Designing an antibody against a DUF4332 domain-containing protein

A helix-borne lysine, paired with two aspartates of the starting antibody, stands out at this site on the DUF4332 domain-containing protein from Actinomycetes. All structures and effects described here come from comparing computer predictions, and none has been measured.

Target sequence: MSNVDAAVSRSCEMAHVENDLARIKGIGPKHAEVLKSIGVDSVKELRHRNAEKLKEMIETRHGKVIGLSVAECEDWISQAKALDS

Starting antibody Fv: VH: DVQLQESGPSLVKPSQTLSLTCSVTGDSITSRLWSWIRKFPGNRLEYMGYVGSSGRTYYNPSLKSRISITRDTSKNQYYLDLNSVTTEDTATYYCANSPYGYWGQGTLVTVSA VL: DIVLTQSPATLSVTPGNSVSLSCRASQSVHDFLHWYQQKSHESPRLLIKYASELLSGIPSRFSGSGSGTDFTLSINSVETEDFGMYFCQQDFSDPDTFGGGTKLEIK

Co-folded model of the target and the binder:
Amino acid sequence: MSNVDAAVSRSCEMAHVENDLARIKGIGPKHAEVLKSIGVDSVKELRHRNAEKLKEMIETRHGKVIGLSVAECEDWISQAKALDS
Amino acid sequence: DVQLQESGPSLVKPSQTLSLTCSVTGDSITSRLWSWIRKFPGNRLEYMGYVGSSGRTYYNPSLKSRISITRDTSKNQYYLDLNSVTTEDTATYYCANSPYGYWGQGTLVTVSA
Amino acid sequence: DIVLTQSPATLSVTPGNSVSLSCRASQSVHDFLHWYQQKSHESPRLLIKYASELLSGIPSRFSGSGSGTDFTLSINSVETEDFGMYFCQQDFSDPDTFGGGTKLEIK
Repeated sequence: MSNVDAAVSRSCEMAHVENDLARIKGIGPKHAEVLKSIGVDSVKELRHRNAEKLKEMIETRHGKVIGLSVAECEDWISQAKALDS
Repeated sequence: DVQLQESGPSLVKPSQTLSLTCSVTGDSITSRLWSWIRKFPGNRLEYMGYVGSSGRTYYNPSLKSRISITRDTSKNQYYLDLNSVTTEDTATYYCANSPYGYWGQGTLVTVSA
Repeated sequence: DIVLTQSPATLSVTPGNSVSLSCRASQSVHDFLHWYQQKSHESPRLLIKYASELLSGIPSRFSGSGSGTDFTLSINSVETEDFGMYFCQQDFSDPDTFGGGTKLEIK
């Protein structure tokens, strides 16, 4: 992790964590934009989702997303639940 | 293109299981999320549950102990079983592809002794 | 469950006039609010998805607006085929829920 990445993480904790979804392994900037567009804009919101429904919500808004599966959505949700709730 | 059609009995006795079939044409039931919805006398709609692309289900907590949704991918059909029915379960039952707004024609099921 | 409250319960209108139907959610559903029309002996027909997206084949006199908790379906210059029931639905949070409906009837 670069010094810039470390500074950004610390800054997000202090003032503005606009996208704490970056804490989820496998959620890149593009995935975060997609999730935000359907109202899933935080780890807290993500942990309450059902994987089948989450995939359906994404696909009905954005069409098929390459590499998106129910299993991947489950993995994201499991990580969200494992983070301090 | 996508068509859904409900089938099953129109009369069910109290305490029995209400069993319905949804036949889907124009799409594969393994590619989407498929739902059961019912409309009571007096125009109240209730979402009952769904089966998703992986075969996993969700049931409305109001029905969780009584409801089962299953599918047969070789027939392109999915099913509703509602156990221990009472007269309060009298309703028109719809199968639906919620995200695209496709609905079956609906089937009225009356629960009566 | 997210409660959707539709008002008014009944709306009487002379054809040619415009109307607005309200749907209020008990908590934010973002724009995951959809509008259906249901005529007697027919299945629900999806008119508007995501608060404001008009479905193909629906007349342009229908429009939707709102986000979060307050939503409106508008019908400009009501036609006789528009009379019937109108429901809002949210699918943001499980379970999906429906409003109690607004009956649009001839005055």

Numbering is sequential along each chain. Antibody residues are marked heavy or light, and unmarked residues belong to the target. Each mutant is built on and compared with the template, the best design so far, and its mutations carry forward only if it becomes the new template.

1. Is the heavy P99→S + light F32→I + light F92→H + light D94→T mutant going to bind the target worse? Result: Yes, it is predicted to bind far worse. Light T94 gives up the salt bridge to K53, heavy S99 loses proline's packing against E56 and T60, and light I32 reaches I38 but no longer M57 or R61. Light H92 adds a hydrogen bond to the G39 backbone, apparently too little to compensate.

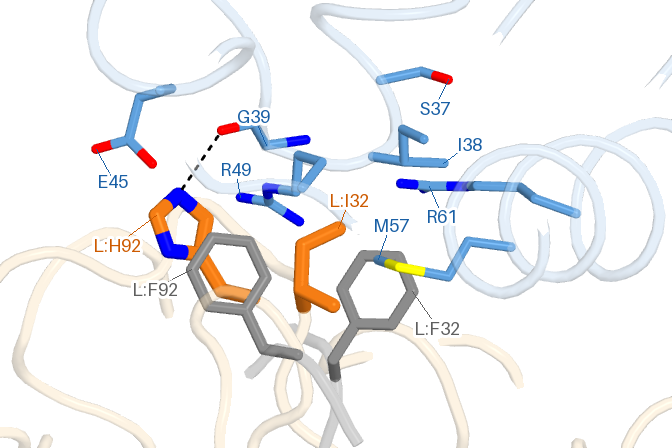
Light F92→H and light F32→I are shown near I38, G39, R49 and M57, with old side chains gray, new ones orange and target residues blue. Dashes in these pictures mark polar contacts in a single prediction; the description keeps to bonds found in a majority of the models.

2. Would heavy R56→K + heavy P99→M hurt the antibody's grip? Result: No, the modelled grip improves, and this becomes the template. Heavy K56 keeps the E74 salt bridge and leans on E74 instead of V70. In CDR-H3, the longer, flexible heavy M99 reaches K53 as well as E56 and T60. New hydrogen bonds form nearby to E52 and E56, though neither mutation can be credited alone.

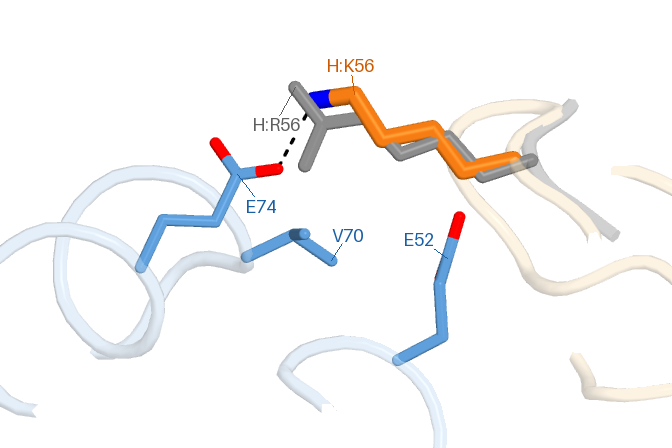
Heavy R56→K is shown with E52, V70 and E74.

3. Would heavy S31→D + heavy R32→F + heavy L33→H + heavy G52→A make a stronger or a weaker candidate? Result: Much weaker, by prediction. Heavy L33 had rested against K53 and E56, while the other three only grazed the target. Losing that leucine may matter, but the mutant cannot be placed reliably, so no new contacts explain the drop.

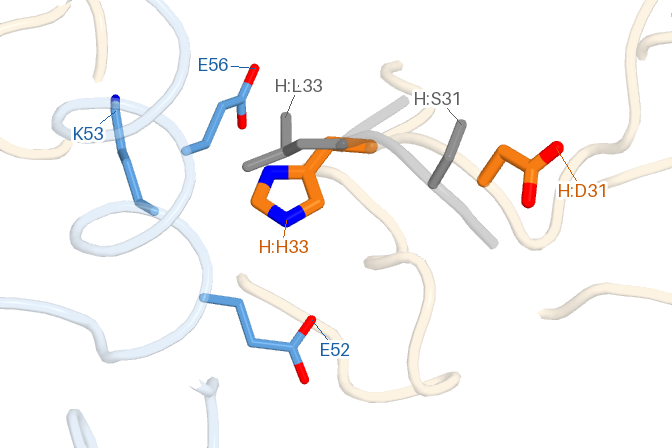
Heavy L33→H and heavy S31→D are shown with E52, K53 and E56.

4. What happens to binding with heavy Y100→R + light F32→I + light E53→Q + light L55→V? Result: It is predicted to go up, and all four mutations join the template. Where tyrosine only lay against T60, heavy R100 also hydrogen-bonds to it and forms a salt bridge with E56. Light I32 keeps I38 and leaves M57, which heavy M99 now touches. The two CDR-L2 mutations make little or no contact.

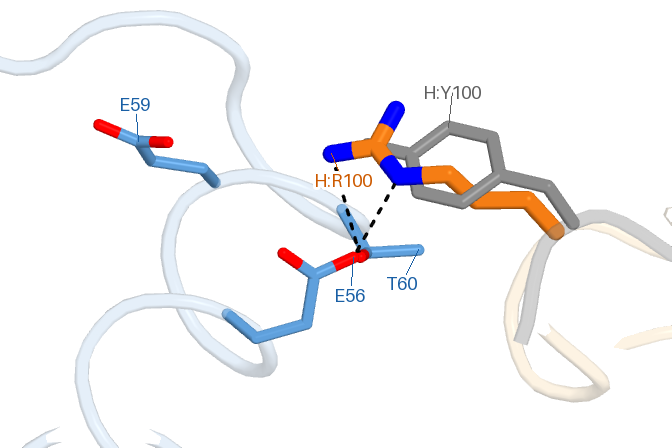
Heavy Y100→R is shown with E56, E59 and T60.

5. Could you say whether heavy L33→D + heavy R100→Y + light I32→L + light F92→H is favourable for binding? Result: No, it is computed to be highly unfavourable. The replaced residues had contacted both the helix bearing E56 and the patch around I38, G39 and R49. An aspartate near E56 might be repelled, but without a trustworthy model of this complex that remains a guess.

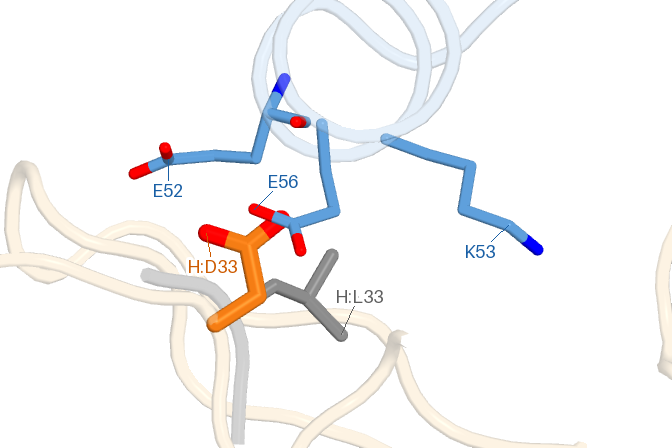
Heavy L33→D is laid onto the template's pose beside E52, K53 and E56.

6. Is the interaction likely to be reinforced by heavy S53→K + heavy M99→F + light Y50→Q + light S93→E? Result: No, it is expected to be undermined. Heavy F99 keeps methionine's partners, and light Q50 adds a hydrogen bond to R61. Heavy K53 and light E93 gain salt bridges to E59 and R49 but approach the like charges of K55 and E45, respectively. That repulsion, with hydrogen bonds lost to E52 and T60, may outweigh the gains.

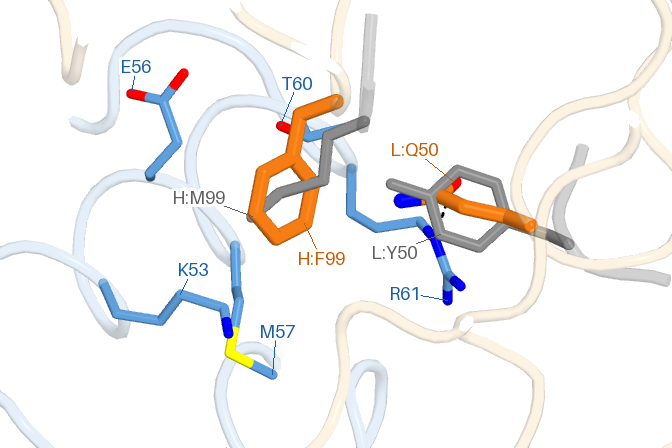
Heavy M99→F and light Y50→Q are shown with E56, M57, T60 and R61.

7. Is the light S93→D mutant going to bind worse? Result: No, predicted binding is about equal, and the template stays. This CDR-L3 serine only brushed R49. Aspartate hydrogen-bonds to H48 but sits near the negative E45, so the effects may cancel.

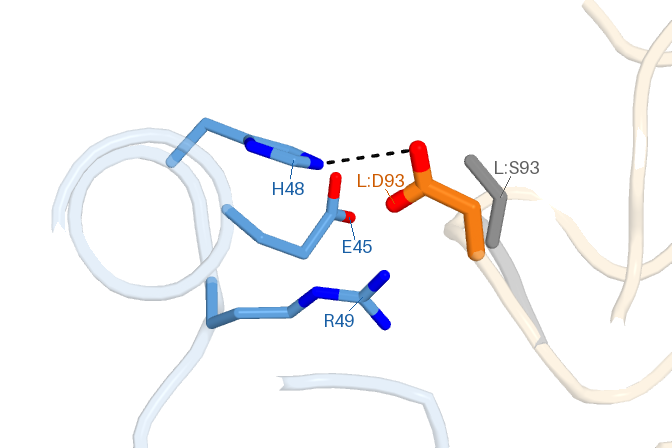
Light S93→D is shown with E45, H48 and R49.

8. Would heavy S54→T + heavy K56→R + heavy R100→Y + light F92→H hurt the grip? Result: Yes, modelled binding weakens. The two CDR-H2 mutations preserve the bonds to E52 and E74. Heavy Y100 loses the E56 salt bridge and T60 hydrogen bond, while light H92 trades packing against R49 for hydrogen bonds to it and the G39 backbone. The contacts do not single out a cause.

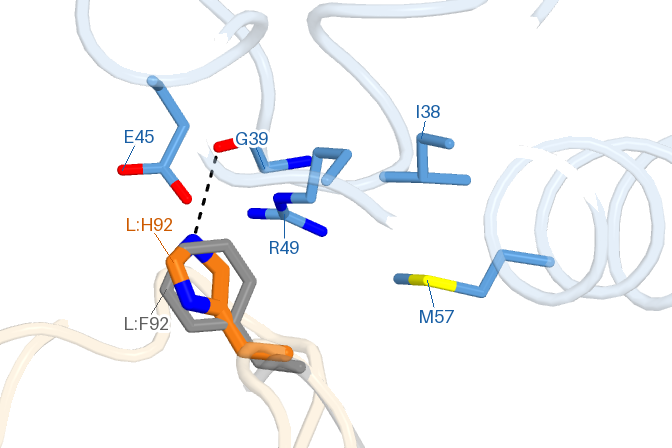
Light F92→H is shown with G39, E45 and R49.

9. Would light D91→F make a stronger or a weaker candidate? Result: Stronger, the prediction suggests, and it becomes the template. The CDR-L3 aspartate scarcely reached K53 or M57. Phenylalanine settles against M57 and makes a backbone hydrogen bond with K53, against which light D94 now also packs. A nonpolar ring probably suits the methionine better than a carboxylate does.

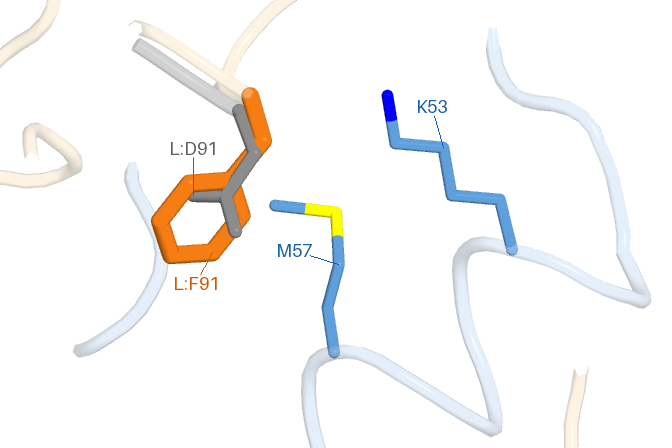
Light D91→F is shown with K53 and M57.

10. What happens to binding with heavy Y50→K? Result: It is expected to go down. The CDR-H2 tyrosine hydrogen-bonded to N50 and lay against N50 and K53. Lysine loses all of this and brings a positive charge close to K53. Neighbouring backbone hydrogen bonds with E52 and E56 also disappear.

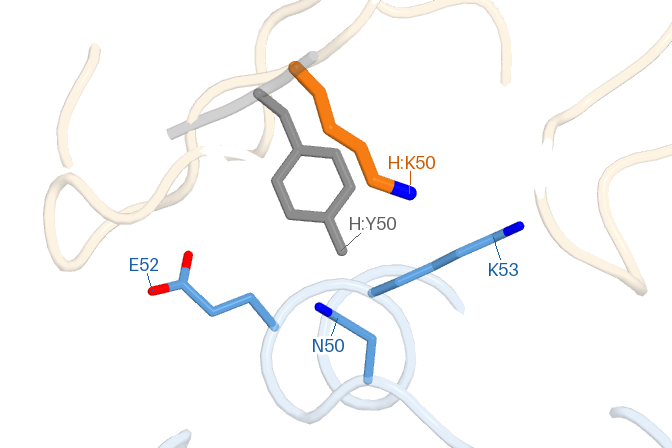
Heavy Y50→K is shown with N50, E52 and K53.

11. Could you say whether heavy Y50→F + heavy S54→D + light F91→Y + light F92→R is a favourable change? Result: No, it is predicted to be unfavourable. The first three mutations each lose a hydrogen bond, to N50, E52 and K53 respectively. Light R92 gains a salt bridge to E45 but gives up aromatic packing and puts a like charge beside R49. Any of these losses could contribute.

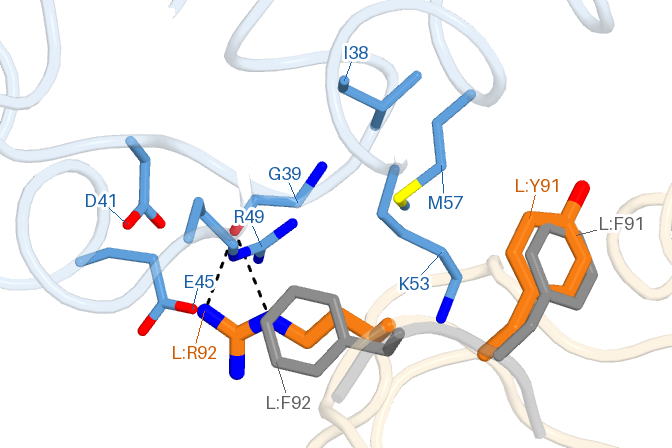
Light F92→R and light F91→Y are shown with E45, R49, K53 and M57.

12. Is the interaction likely to be reinforced by heavy R100→Y? Result: No, the computed interaction is left about as it is, and the template keeps arginine. The E56 salt bridge and T60 hydrogen bond go, but packing against T60 remains and light Y50 gains a hydrogen bond to the R61 backbone. The salt bridge therefore seems dispensable here, and may not explain mutant 4's gain.

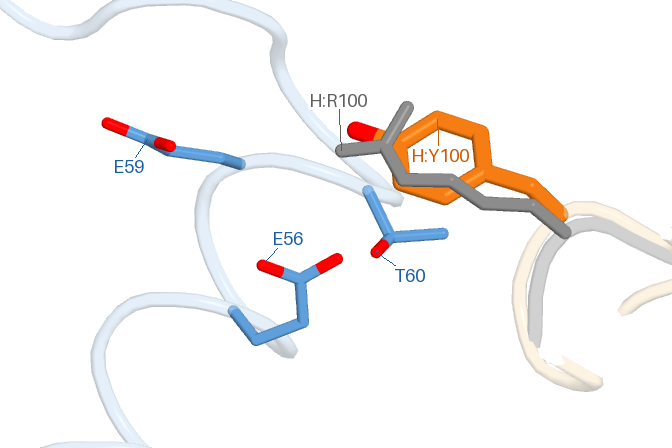
Heavy R100→Y is shown with E56, E59 and T60.

13. Is the light I32→F mutant going to bind worse? Result: Yes, according to the prediction. The larger CDR-L1 side chain keeps I38 and reaches M57, but light F91 loses its own contact with M57. The two rings may compete for one methionine.

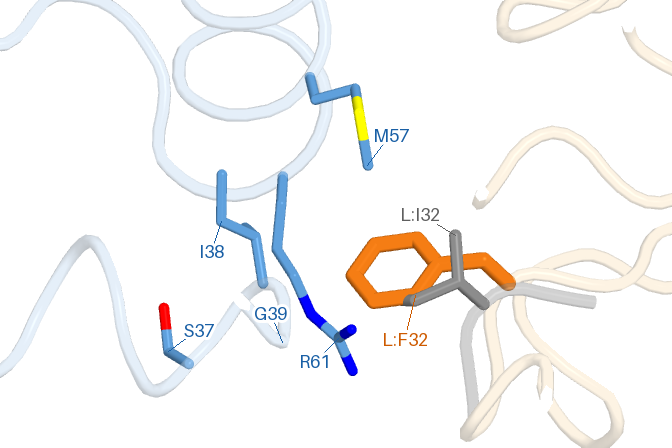
Light I32→F is shown with I38, M57 and R61.

14. Would heavy Y50→W + heavy G52→V hurt the grip? Result: Yes, binding is expected to weaken. Tryptophan still covers N50 and K53 but lacks tyrosine's hydrogen bond to N50. Valine presses on E52, which glycine hardly touched, while backbone hydrogen bonds with E52 and E56 and a V70 contact vanish nearby. The added bulk may shift the loops.

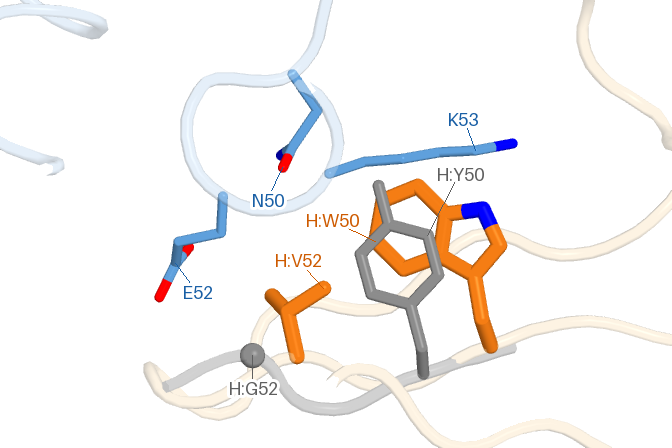
Heavy Y50→W and heavy G52→V are shown with N50, E52 and K53.

15. Would light F92→Y + light S93→E make a stronger or a weaker candidate? Result: Neither; it is modelled as roughly equivalent, so the template stands. Tyrosine retains packing against G39 and R49 and adds hydrogen bonds to E45 and the G39 backbone. Glutamate engages H48 and R49 but lies near E45, and light F91 loses hold of K53 and M57. Gains and losses appear to balance.

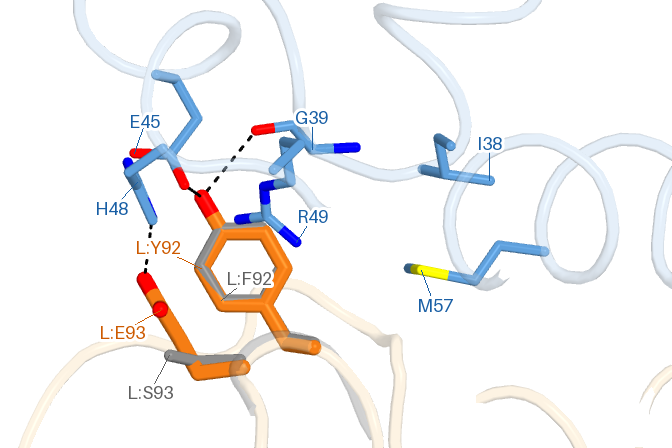
Light F92→Y and light S93→E are shown with G39, E45, H48 and R49.

16. What happens to binding with light D31→F + light F92→M? Result: Predicted binding goes down. Light F31 exchanges the R61 salt bridge for contact with S37, and light M92 still rests on G39 but no longer on E45 or R49. Either loss could be responsible.

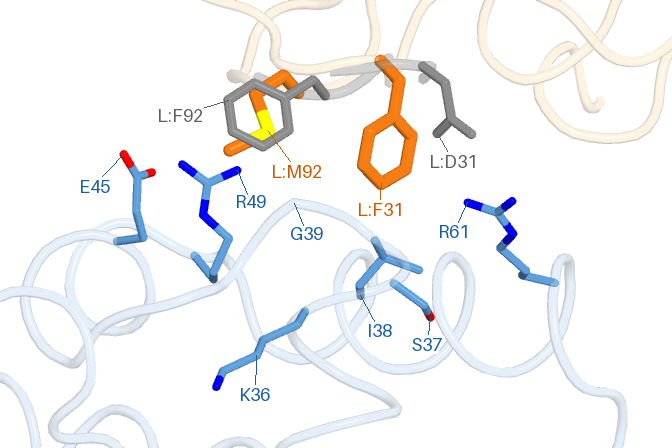
Light F92→M and light D31→F are shown with S37, G39, R49 and R61.

The best design is mutant 9, predicted to bind far better than the start. It carries heavy R56→K + heavy P99→M + heavy Y100→R + light F32→I + light E53→Q + light L55→V + light D91→F.

Final sequence: VH: DVQLQESGPSLVKPSQTLSLTCSVTGDSITSRLWSWIRKFPGNRLEYMGYVGSSGKTYYNPSLKSRISITRDTSKNQYYLDLNSVTTEDTATYYCANSMRGYWGQGTLVTVSA VL: DIVLTQSPATLSVTPGNSVSLSCRASQSVHDILHWYQQKSHESPRLLIKYASQLVSGIPSRFSGSGSGTDFTLSINSVETEDFGMYFCQQFFSDPDTFGGGTKLEIK

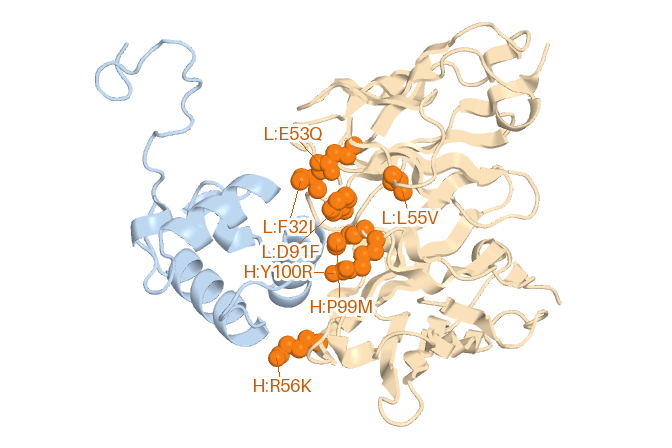
The final complex is shown with the target pale blue, the antibody pale orange and the side chains that differ from the start as orange spheres.

What does this target want from a binder? The predictions favour nonpolar cover for M57 and I38, with phenylalanine at light 91 and the smaller isoleucine at light 32, and tyrosine at heavy 50 against N50 and K53. Single mutations support all three choices.

With less direct evidence, they favour aspartates at light 94 and light 96 for K53 and at light 31 for R61, hydrophobic heavy L33 and heavy M99 along the helix, and phenylalanine or tyrosine at light 92. In CDR-H2 they favour small residues that preserve the hydrogen bonds to E52, and a positive charge at heavy 56 for E74. Heavy 100 accepts arginine or tyrosine.

The predictions disfavour lysine at heavy 50 and a second phenylalanine competing for M57. Replacing heavy L33, enlarging heavy G52 and putting histidine at light 92 also fare poorly, though only ever tried alongside other mutations. New charges that land beside a like charge bring no predicted gain in any mutant here, even when they form a salt bridge.